# Redesigning a three-helix minibinder against replication initiator protein A

Target, replication initiator protein A from Bacillota (possibly one domain of it): MQNKEYEGNFYKLYLFLFYDEDFSNLSVNAKLMYTLLSDKNDLSKQTAEQGNTQFFDEKNRLYSIYSNKDLATDLKINIKSVPRIKKQLKEKGLLVEERQGLGLPNRIYPKQPYTDGFIYKYDTSKWFLLPKNIFAYKYYNELDNQAKIFYSILYNTFRYSEKKDNI

Binder, the 68-residue starting design: DDDDIIRAIIEAIRRLIAAIIKSRRKGKNSDELTAELLASLAQFLAQFLRKNGNFEEFIKKFAEENSQ

Here is the predicted structure of the unmutated complex.
């Protein structure tokens, strides 16, 4: 079992994806894709914090690399669906993707909700934990993507209630 | 109405989770058994709410109640 606690063991399934009516009608796969893209961006951020600037573009913006093939594999969806799902995220302002030219991977910029000078009404620092290691258990691999969201919610509730009782 | 049904489902889920926690404290725990029970419940909810079309409303209400 890997040594790290919460930081490397969980995806963050952000609550604003469900609270905000602007995003609540995103498909299940779009919400999960945003979750995976945000996790990859967090890895780029950790790399930068260690002094490695390879994931900064020419405008000093942090990006990540996540191929359509890898996204389709990780989400267990048809690769032809990936551009359609990315379009949903782009239309909602949650994703910017920049093509780099022949032979170079696209740069991925997941975005959190932002309004120019307007305070966003939902807390973007809250999430349900989606355990990465549950995908190693056989029964978790059989959950469809909607059930994975419910599992995350139930797991978070279980952990909170268990800690409260044990403390 | 639909709000009452959703609240009843949320309450049933909370009681089931409490029962799982109680069983674990009695030394009947297994991380694997707990994962099985939570996964089964998640699959049931996904199938139930998919047929009834209340997926987004359920998630929103459940998340709102847990944010306090």
């Amino acid at each position: 079992m890997q040594n790290k606690e919460y930081e490397g063991n969980f995806y963050k399934l952000y609550l604003f994806l469900f609270y905000d009516e602007d995003f609540s009608n995103l498909s299940v796969n779009a919400k999960l894709m945003y979750t995976l893209l945000s996790d990859k961006n967090d890895l780029s951020k950790q790399t930068a914090e260690q002094g490695n600037t390879q994931f900064f573009d020419e405008k000093n913006r942090l990006y990540s690399i996540y191929s359509n093939k890898d996204l389709a594999t990780d989400l267990k969806i048809n690769i032809k669906s990936v551009p359609r799902i990315k379009k949903q995220l782009k239309e909602k302002g949650l994703l910017v993707e920049e093509r780099q030219g022949l032979g170079l991977p696209n740069r991925i910029y997941p975005k959190q909700p932002y309004t120019d000078g307007f305070i966003y009404k939902y807390d973007t620092s809250k999430w349900f934990l989606l355990p990465k290691n549950i995908f190693a258990y056989k029964y978790y691999n059989e959950l469809d993507n909607q059930a994975k969201i419910f599992y995350s919610i139930l797991y978070n509730t279980f952990r909170y209630s268990e800690k409260k009782d044990n403390i | 109405d639909d709000d009452d049904i959703i609240r009843a489902i949320i309450e049933a889920i909370r009681r089931l989770i409490a029962a799982i926690i109680k069983s674990r404290r009695k030394g009947k725990n297994s991380d694997e058994l707990t994962a099985e029970l939570l996964a089964s419940l998640a699959q049931f909810l996904a199938q139930f709410l998919r047929k009834n079309g209340n997926f987004e409303e359920f998630i929103k209400k459940f998340a709102e109640e847990n944010s306090q």

## The site

The site on the target was mostly helical and rich in aromatic and aliphatic side chains: Tyr139, Tyr140, Phe150, Tyr151, Ile153, Leu154 and Phe158, with Phe18 and Tyr19 nearby. Acidic residues lay among them, notably Glu142, Asp144, Glu162 and Asp165.

The binder met it with three helices. Helix 1 placed Ile17, Ile20 and Ile21 around Phe158, with Arg24 and Arg25 pairing with Glu162 and Asp165. Helix 2 ran along the middle, where Leu38, Leu45 and Leu49 met the greasy surface and Arg50 formed a salt bridge with Asp144. Helix 3 added Phe55, Phe58, Ile59 and Phe62, and reached Tyr19 through Lys60, Ala63 and Glu64.

Nothing described here was made or tested in a laboratory: the structures, and every effect on binding, are computer predictions. Each step below was compared with the best design so far.

## Step 1: L38M/A39G

Both mutations were in helix 2 of the binder. Together they were expected to reduce affinity, so the starting design stayed the best design so far. Leu38 had touched the target's Tyr151, Tyr155 and Phe158; Met38 gave up Tyr155 and reached Leu154 instead. Ala39 had sat against Tyr140, Leu143 and Tyr151, and Gly39 kept only marginal contact with the last two. Loss of the small methyl group probably contributed, though the two changes were not separated.

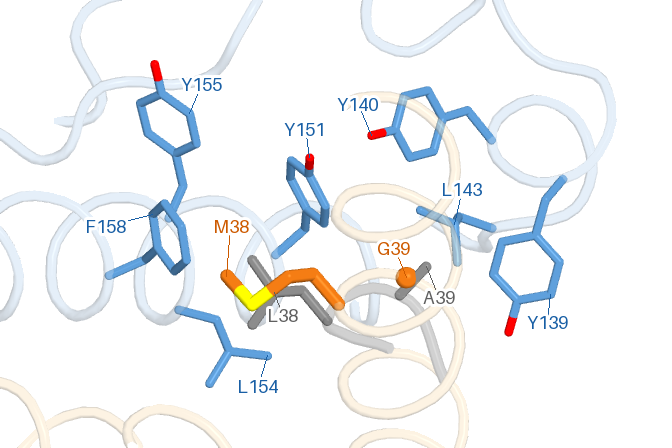
Close-up of L38M/A39G (old side chains gray, new ones orange, target residues blue), with target residues Tyr139, Tyr140, Leu143, Tyr151, Leu154, Tyr155 and Phe158. Throughout, dashed lines are the polar contacts of just the one model drawn; the text follows the consensus of the predictions, so the two can differ.

## Step 2: A46S/S67L

One mutation was in helix 2, the other in the loop near the binder's C-terminus. The pair was expected to enhance affinity and became the best design so far. Ala46 had rested on the target's Gln146, Ala147 and Phe150. Ser46 kept those contacts and added hydrogen bonds to Asp144 and Gln146, which suits a small polar side chain beside polar neighbors. Residue 67, previously free of the target, now met Phe128 and Asn156 as leucine. Either change, or both, may have helped.

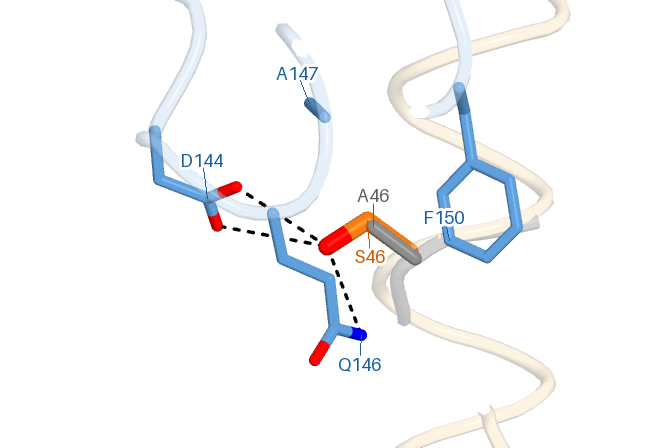
Close-up of A46S beside target residues Asp144, Gln146, Ala147 and Phe150.

## Step 3: A35E/Q43I

With these two helix 2 mutations, affinity was expected to stay about the same, and neither was carried forward. Ala35 had touched the target's Tyr140; Glu35 formed a hydrogen bond with it instead. At position 43, glutamine and isoleucine both rested on Leu143. One plausible reading is that each new side chain simply replaced one modest contact with another.

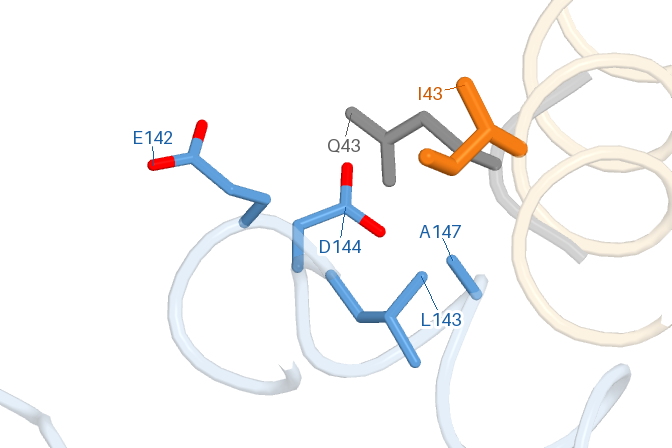
Close-up of Q43I beside target residues Glu142, Leu143, Asp144 and Ala147.

## Step 4: I17P/R24K

These helix 1 mutations were expected to reduce affinity greatly, and the best design so far was kept. The local contacts hardly showed why: Pro17 still met the target's Thr157 and Phe158, and Lys24 kept the salt bridge with Glu162, though it lost Arg24's contact with Phe158. Proline fits poorly inside a helix, so a disturbed helix 1 is a likely cause. Contacts made by Phe62 and Ala63 in helix 3 were lost as well.

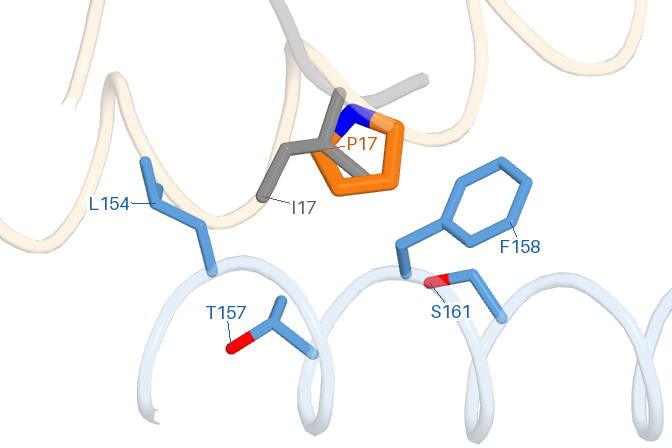
Close-up of I17P beside target residues Leu154, Thr157, Phe158 and Ser161.

## Step 5: L49I/F58L

Position 49 was in helix 2 and position 58 in helix 3, both against the target's Phe150. No real change in affinity was expected from this pair, and the best design so far stood. Ile49 and Leu58 each still touched Phe150, so the greasy character of this patch was preserved, which may be why so little changed.

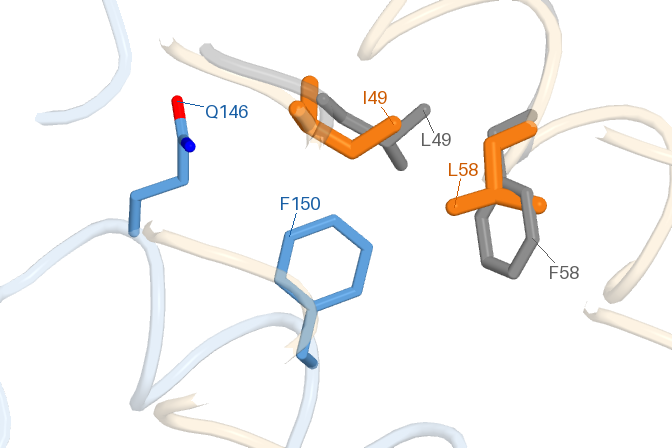
Close-up of L49I/F58L beside target residues Gln146 and Phe150.

## Step 6: L38W/L49R

Two helix 2 leucines were replaced here, one by a bulky aromatic and one by a charged residue. Affinity was expected to fall sharply, and the mutations were dropped. Leu38 had met the target's Tyr151 and Phe158, and Leu49 had met Phe150. Neither new side chain could be placed reliably, so no new contacts can be described. Tryptophan's size and arginine's charge both seem ill suited to these greasy spots, but their shares are unknown.

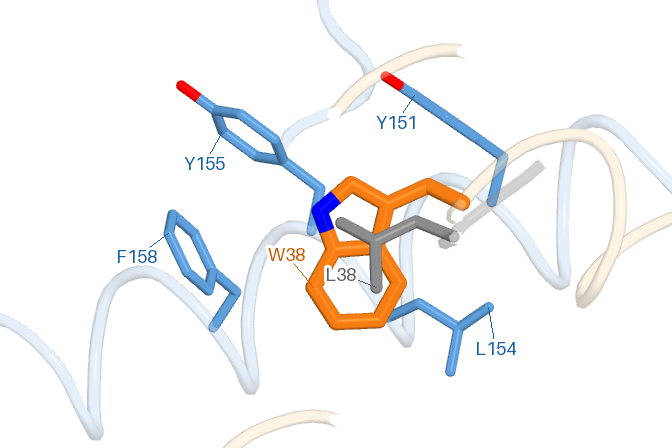
Close-up of L38W beside target residues Tyr151, Leu154, Tyr155 and Phe158.

## Step 7: I17Q/I20H

This step put two polar side chains into helix 1, and it was expected to reduce affinity; the best design so far did not change. Ile17 had touched the target's Thr157 and Phe158, while Gln17 touched Phe158 and Ser161. His20 still met Phe158, as Ile20 had. Elsewhere, Ile21 lost its contacts with Phe158, Ser161 and Glu162, while Ile13 and Leu16 moved onto Phe158. Polar groups probably paid a price for facing such a greasy residue.

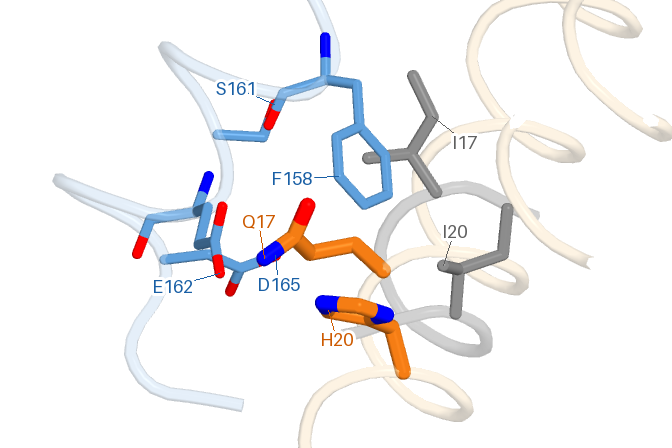
Close-up of I17Q/I20H, with the old binder laid onto the new pose, beside target residues Phe158, Ser161, Glu162 and Asp165.

## Step 8: L41I/L67K

One mutation changed the shape of a helix 2 side chain; the other put a charge in the C-terminal loop. Affinity was expected to be about unchanged, and the best design so far kept both leucines. Ile41 still met the target's Leu154. Lys67 lost Leu67's contacts with Phe128 and Asn156, and Leu45 lost Leu154. The contacts alone do not explain why these losses appeared to cost so little.

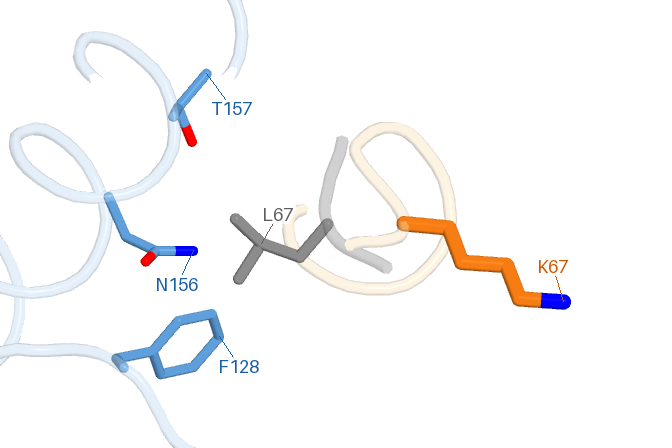
Close-up of L67K beside target residues Phe128, Asn156 and Thr157.

## Step 9: L38Q/L49Y

Helix 2 was altered again at positions 38 and 49. A large reduction in affinity was expected, and neither mutation was kept. Gln38 retained the target's Tyr151 but lost Phe158, while Tyr49 still touched Phe150. Ser46 also lost its side-chain hydrogen bond to Gln146. A polar glutamine probably suited the aromatic surroundings less well than leucine, though Tyr49 may have added to the damage.

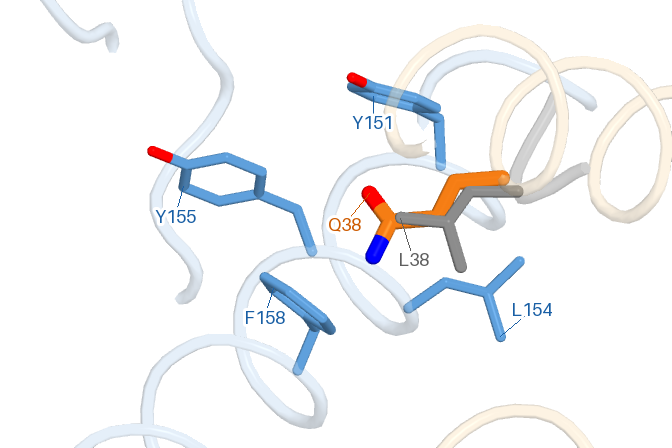
Close-up of L38Q beside target residues Tyr151, Leu154, Tyr155 and Phe158.

## Step 10: S46M/F62D

This pair exchanged a small polar residue in helix 2 for a longer greasy one, and an aromatic in helix 3 for an acid. It was expected to reduce affinity greatly and was not carried forward. Ser46 had bonded to the target's Asp144 and Gln146, and Phe62 had met Ile153 and Thr157. Neither replacement had a trustworthy position. A charge at a greasy spot is a likely problem, but the share due to Met46 is unclear.

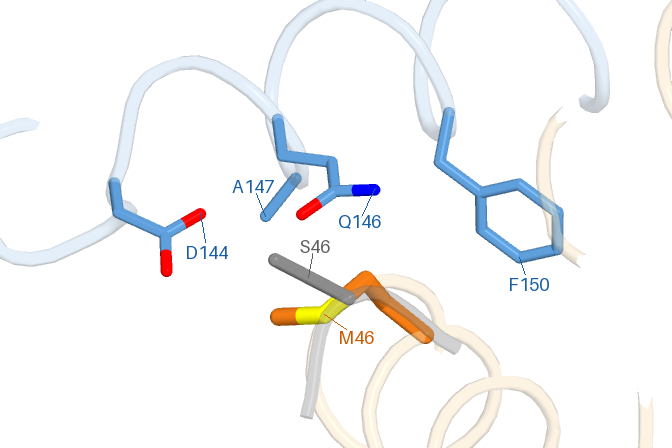
Close-up of S46M beside target residues Asp144, Gln146, Ala147 and Phe150.

## Step 11: S46Y/F58I

Position 46 received a large aromatic, and position 58 in helix 3 a smaller aliphatic. Reduced affinity was expected, leaving the best design so far in place. Tyr46 lay against the target's Asp144, Gln146 and Ala147 but lost Ser46's hydrogen bonds and its contact with Phe150. Ile58 still touched Phe150. Arg50 also lost its salt bridge with Asp144, perhaps because the bulky tyrosine disturbed this area.

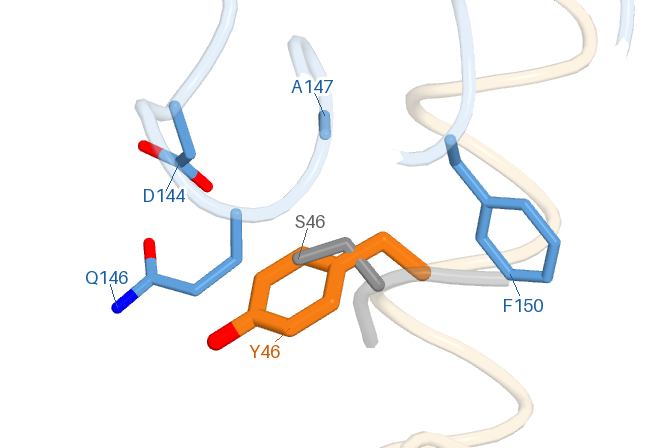
Close-up of S46Y beside target residues Asp144, Gln146, Ala147 and Phe150.

## Step 12: Q43K/K60R

A positive charge was added in helix 2, and one was exchanged for another in helix 3. The expected affinity was roughly level with that of the best design so far, which was retained. Lys43 traded Gln43's contact with the target's Leu143 for a salt bridge with Glu142. Arg60 rested on Tyr19 just as Lys60 had. The new salt bridge may only have made up for the lost contact.

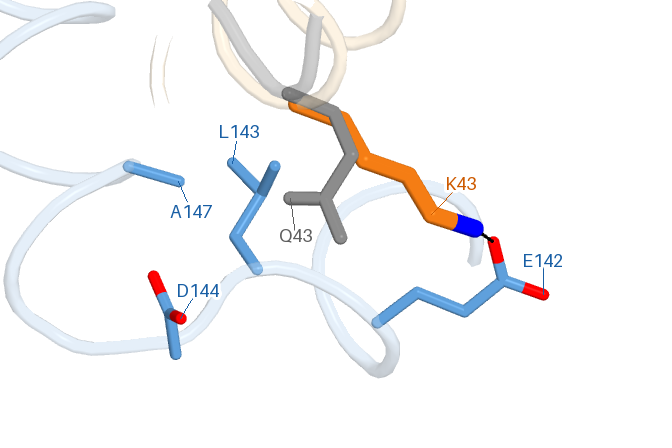
Close-up of Q43K beside target residues Glu142, Leu143, Asp144 and Ala147.

## Step 13: A63I/N66T

Both mutations were near the end of helix 3. They were expected to enhance affinity, and the pair was carried forward as the best design so far. Ala63 had touched the target's Tyr19 and Phe128; Ile63 kept only Phe128. Asn66 had barely met Thr157, and Thr66 made no steady contact. A larger greasy side chain at 63 may suit this aromatic corner, but the listed contacts do not demonstrate it.

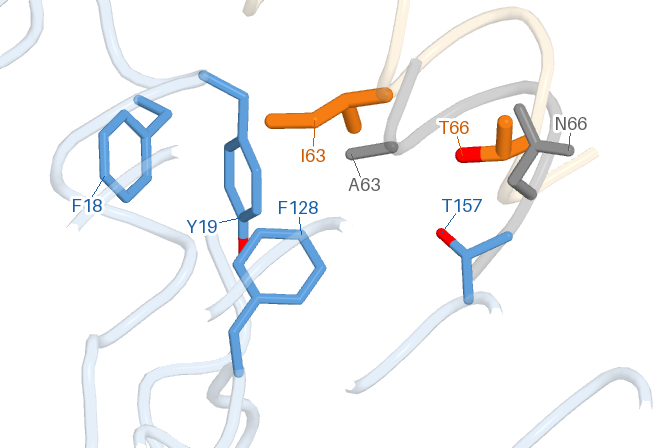
Close-up of A63I/N66T beside target residues Phe18, Tyr19, Phe128 and Thr157.

## Step 14: T34Q/R50H

Both of these mutations were in helix 2, and they were expected to reduce affinity by a wide margin. The best design so far kept Thr34 and Arg50. Gln34 still touched the target's Phe158, as Thr34 had. His50, however, lost the salt bridge with Asp144 and only grazed Gln146. Loss of that charge pairing is a reasonable suspect, although Ile13, Arg24 and Leu38 lost contacts too.

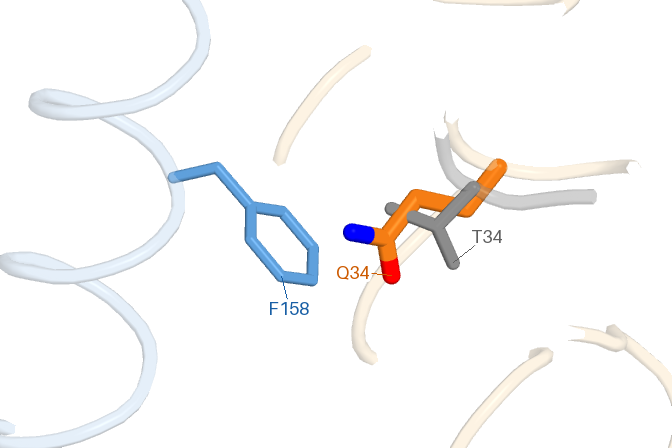
Close-up of T34Q beside target residue Phe158.

## Step 15: L49M/I59S

One greasy residue replaced another in helix 2, while helix 3 exchanged a greasy residue for a small polar one. The pair was expected to enhance affinity and became the best design so far. Met49 still met the target's Phe150. Ser59 lost Phe150 and only brushed Phe18 and Ile153, where Ile59 had made full contact. Nearby, Phe62 gained Leu154 and Ile63 gained Ile153. The contacts do not settle why the pair came out ahead.

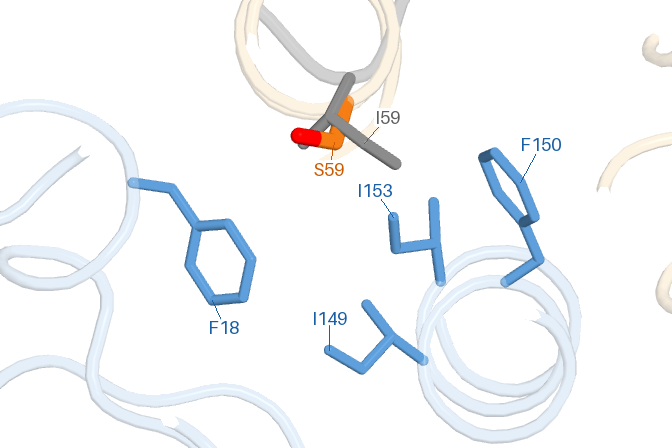
Close-up of I59S beside target residues Phe18, Ile149, Phe150 and Ile153.

## Step 16: I21L/L37E

These mutations, in helices 1 and 2, were expected to reduce affinity, so neither was kept. Leu21 held on to the target's Phe158 but lost Ile21's contacts with Ser161 and Glu162. Arg24 lost its salt bridge with Glu162. Residue 37 touched nothing on the target before or after. The difference in shape between isoleucine and leucine may have mattered, but an indirect effect of Glu37 cannot be excluded.

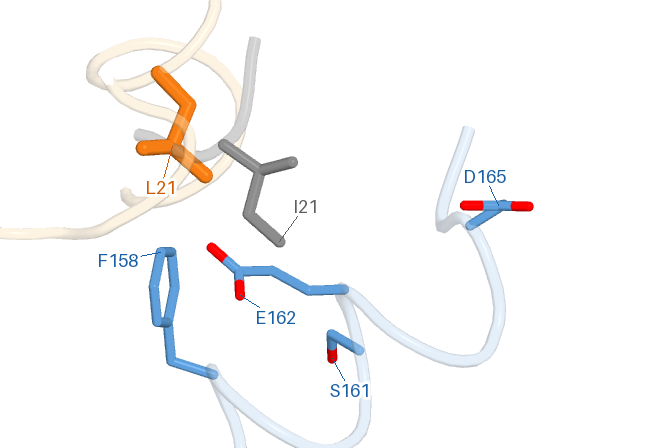
Close-up of I21L beside target residues Phe158, Ser161, Glu162 and Asp165.

## Step 17: Q43I/K60Q

Position 43 became greasy and position 60 lost its charge. Affinity was expected to hold about steady, and the best design so far remained. Ile43 rested on the target's Leu143, as Gln43 had. Gln60 stayed on Tyr19 and added a hydrogen bond to the backbone of Phe18. Similar contacts before and after fit the small predicted effect.

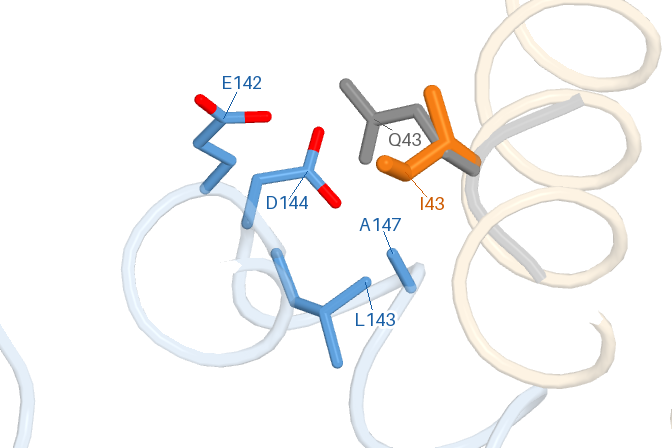
Close-up of Q43I beside target residues Glu142, Leu143, Asp144 and Ala147.

## Step 18: K60Q/E64S

Two charged residues in helix 3 became neutral. Little or no change in affinity was expected, and the mutations were not adopted. Gln60 only skimmed the target's Phe18 and Tyr19, whereas Lys60 had rested on Tyr19. Ser64 kept Glu64's contact with Tyr19 and gained a hydrogen bond from its own backbone. Neither original charge had been paired with the target, which may be why losing them mattered little.

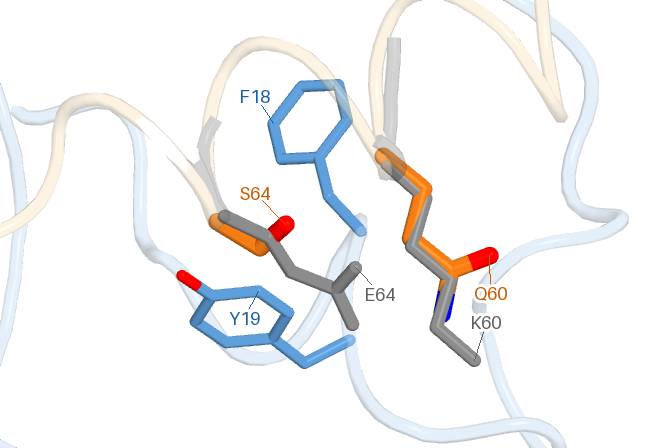
Close-up of K60Q/E64S beside target residues Phe18 and Tyr19.

## The final design

The overall best was the design from Step 15, carrying A46S, L49M, I59S, A63I, N66T and S67L. Its affinity was expected to be greatly enhanced over the starting design.

Final binder sequence: DDDDIIRAIIEAIRRLIAAIIKSRRKGKNSDELTAELLASLAQFLSQFMRKNGNFEEFSKKFIEETLQ

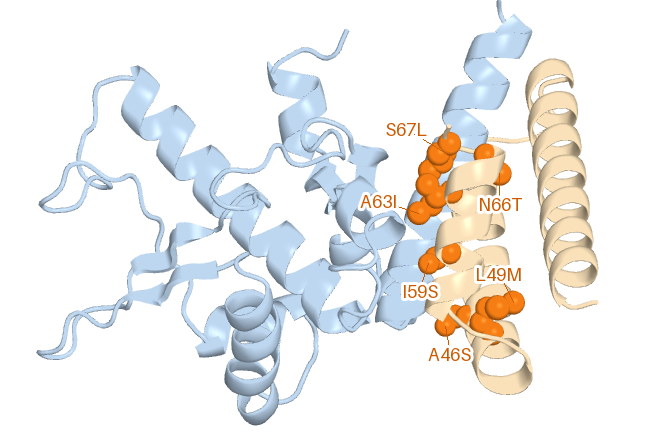
The whole final complex, with the target in pale blue, the binder in pale orange and the side chains that differ from the start as orange spheres.

## What this target wants from a binder

The predictions favor a greasy core around the target's Phe150, Tyr151, Leu154 and Phe158. Positions 17, 20 and 21 of the binder appeared best left as isoleucine, and proline at 17 looked especially risky. Position 38 seemed to want leucine: Met, Trp and Gln all appeared in weaker designs, though always beside another mutation. Position 49 accepted Leu, Ile or Met, while Arg and Tyr appeared only in much weaker pairs. Position 58 tolerated leucine, and phenylalanine at 62 is worth keeping.

Around Asp144 and Gln146, the predictions favor a small polar serine at 46 over Met or Tyr, and an arginine at 50 to pair with Asp144. Arg24, facing Glu162, is also a sensible one to keep.

Near Tyr19 and Phe128, isoleucine at 63 came with a gain shared with Thr66. Serine at 59 was likewise favored only alongside Met49. Positions 43 and 60 were forgiving, and leucine at 67 may be dispensable. The main things to avoid are charged or polar side chains against the greasy core, bulk at 46, and helix breakers. Because mutations were always made in pairs, these lessons about single positions remain tentative.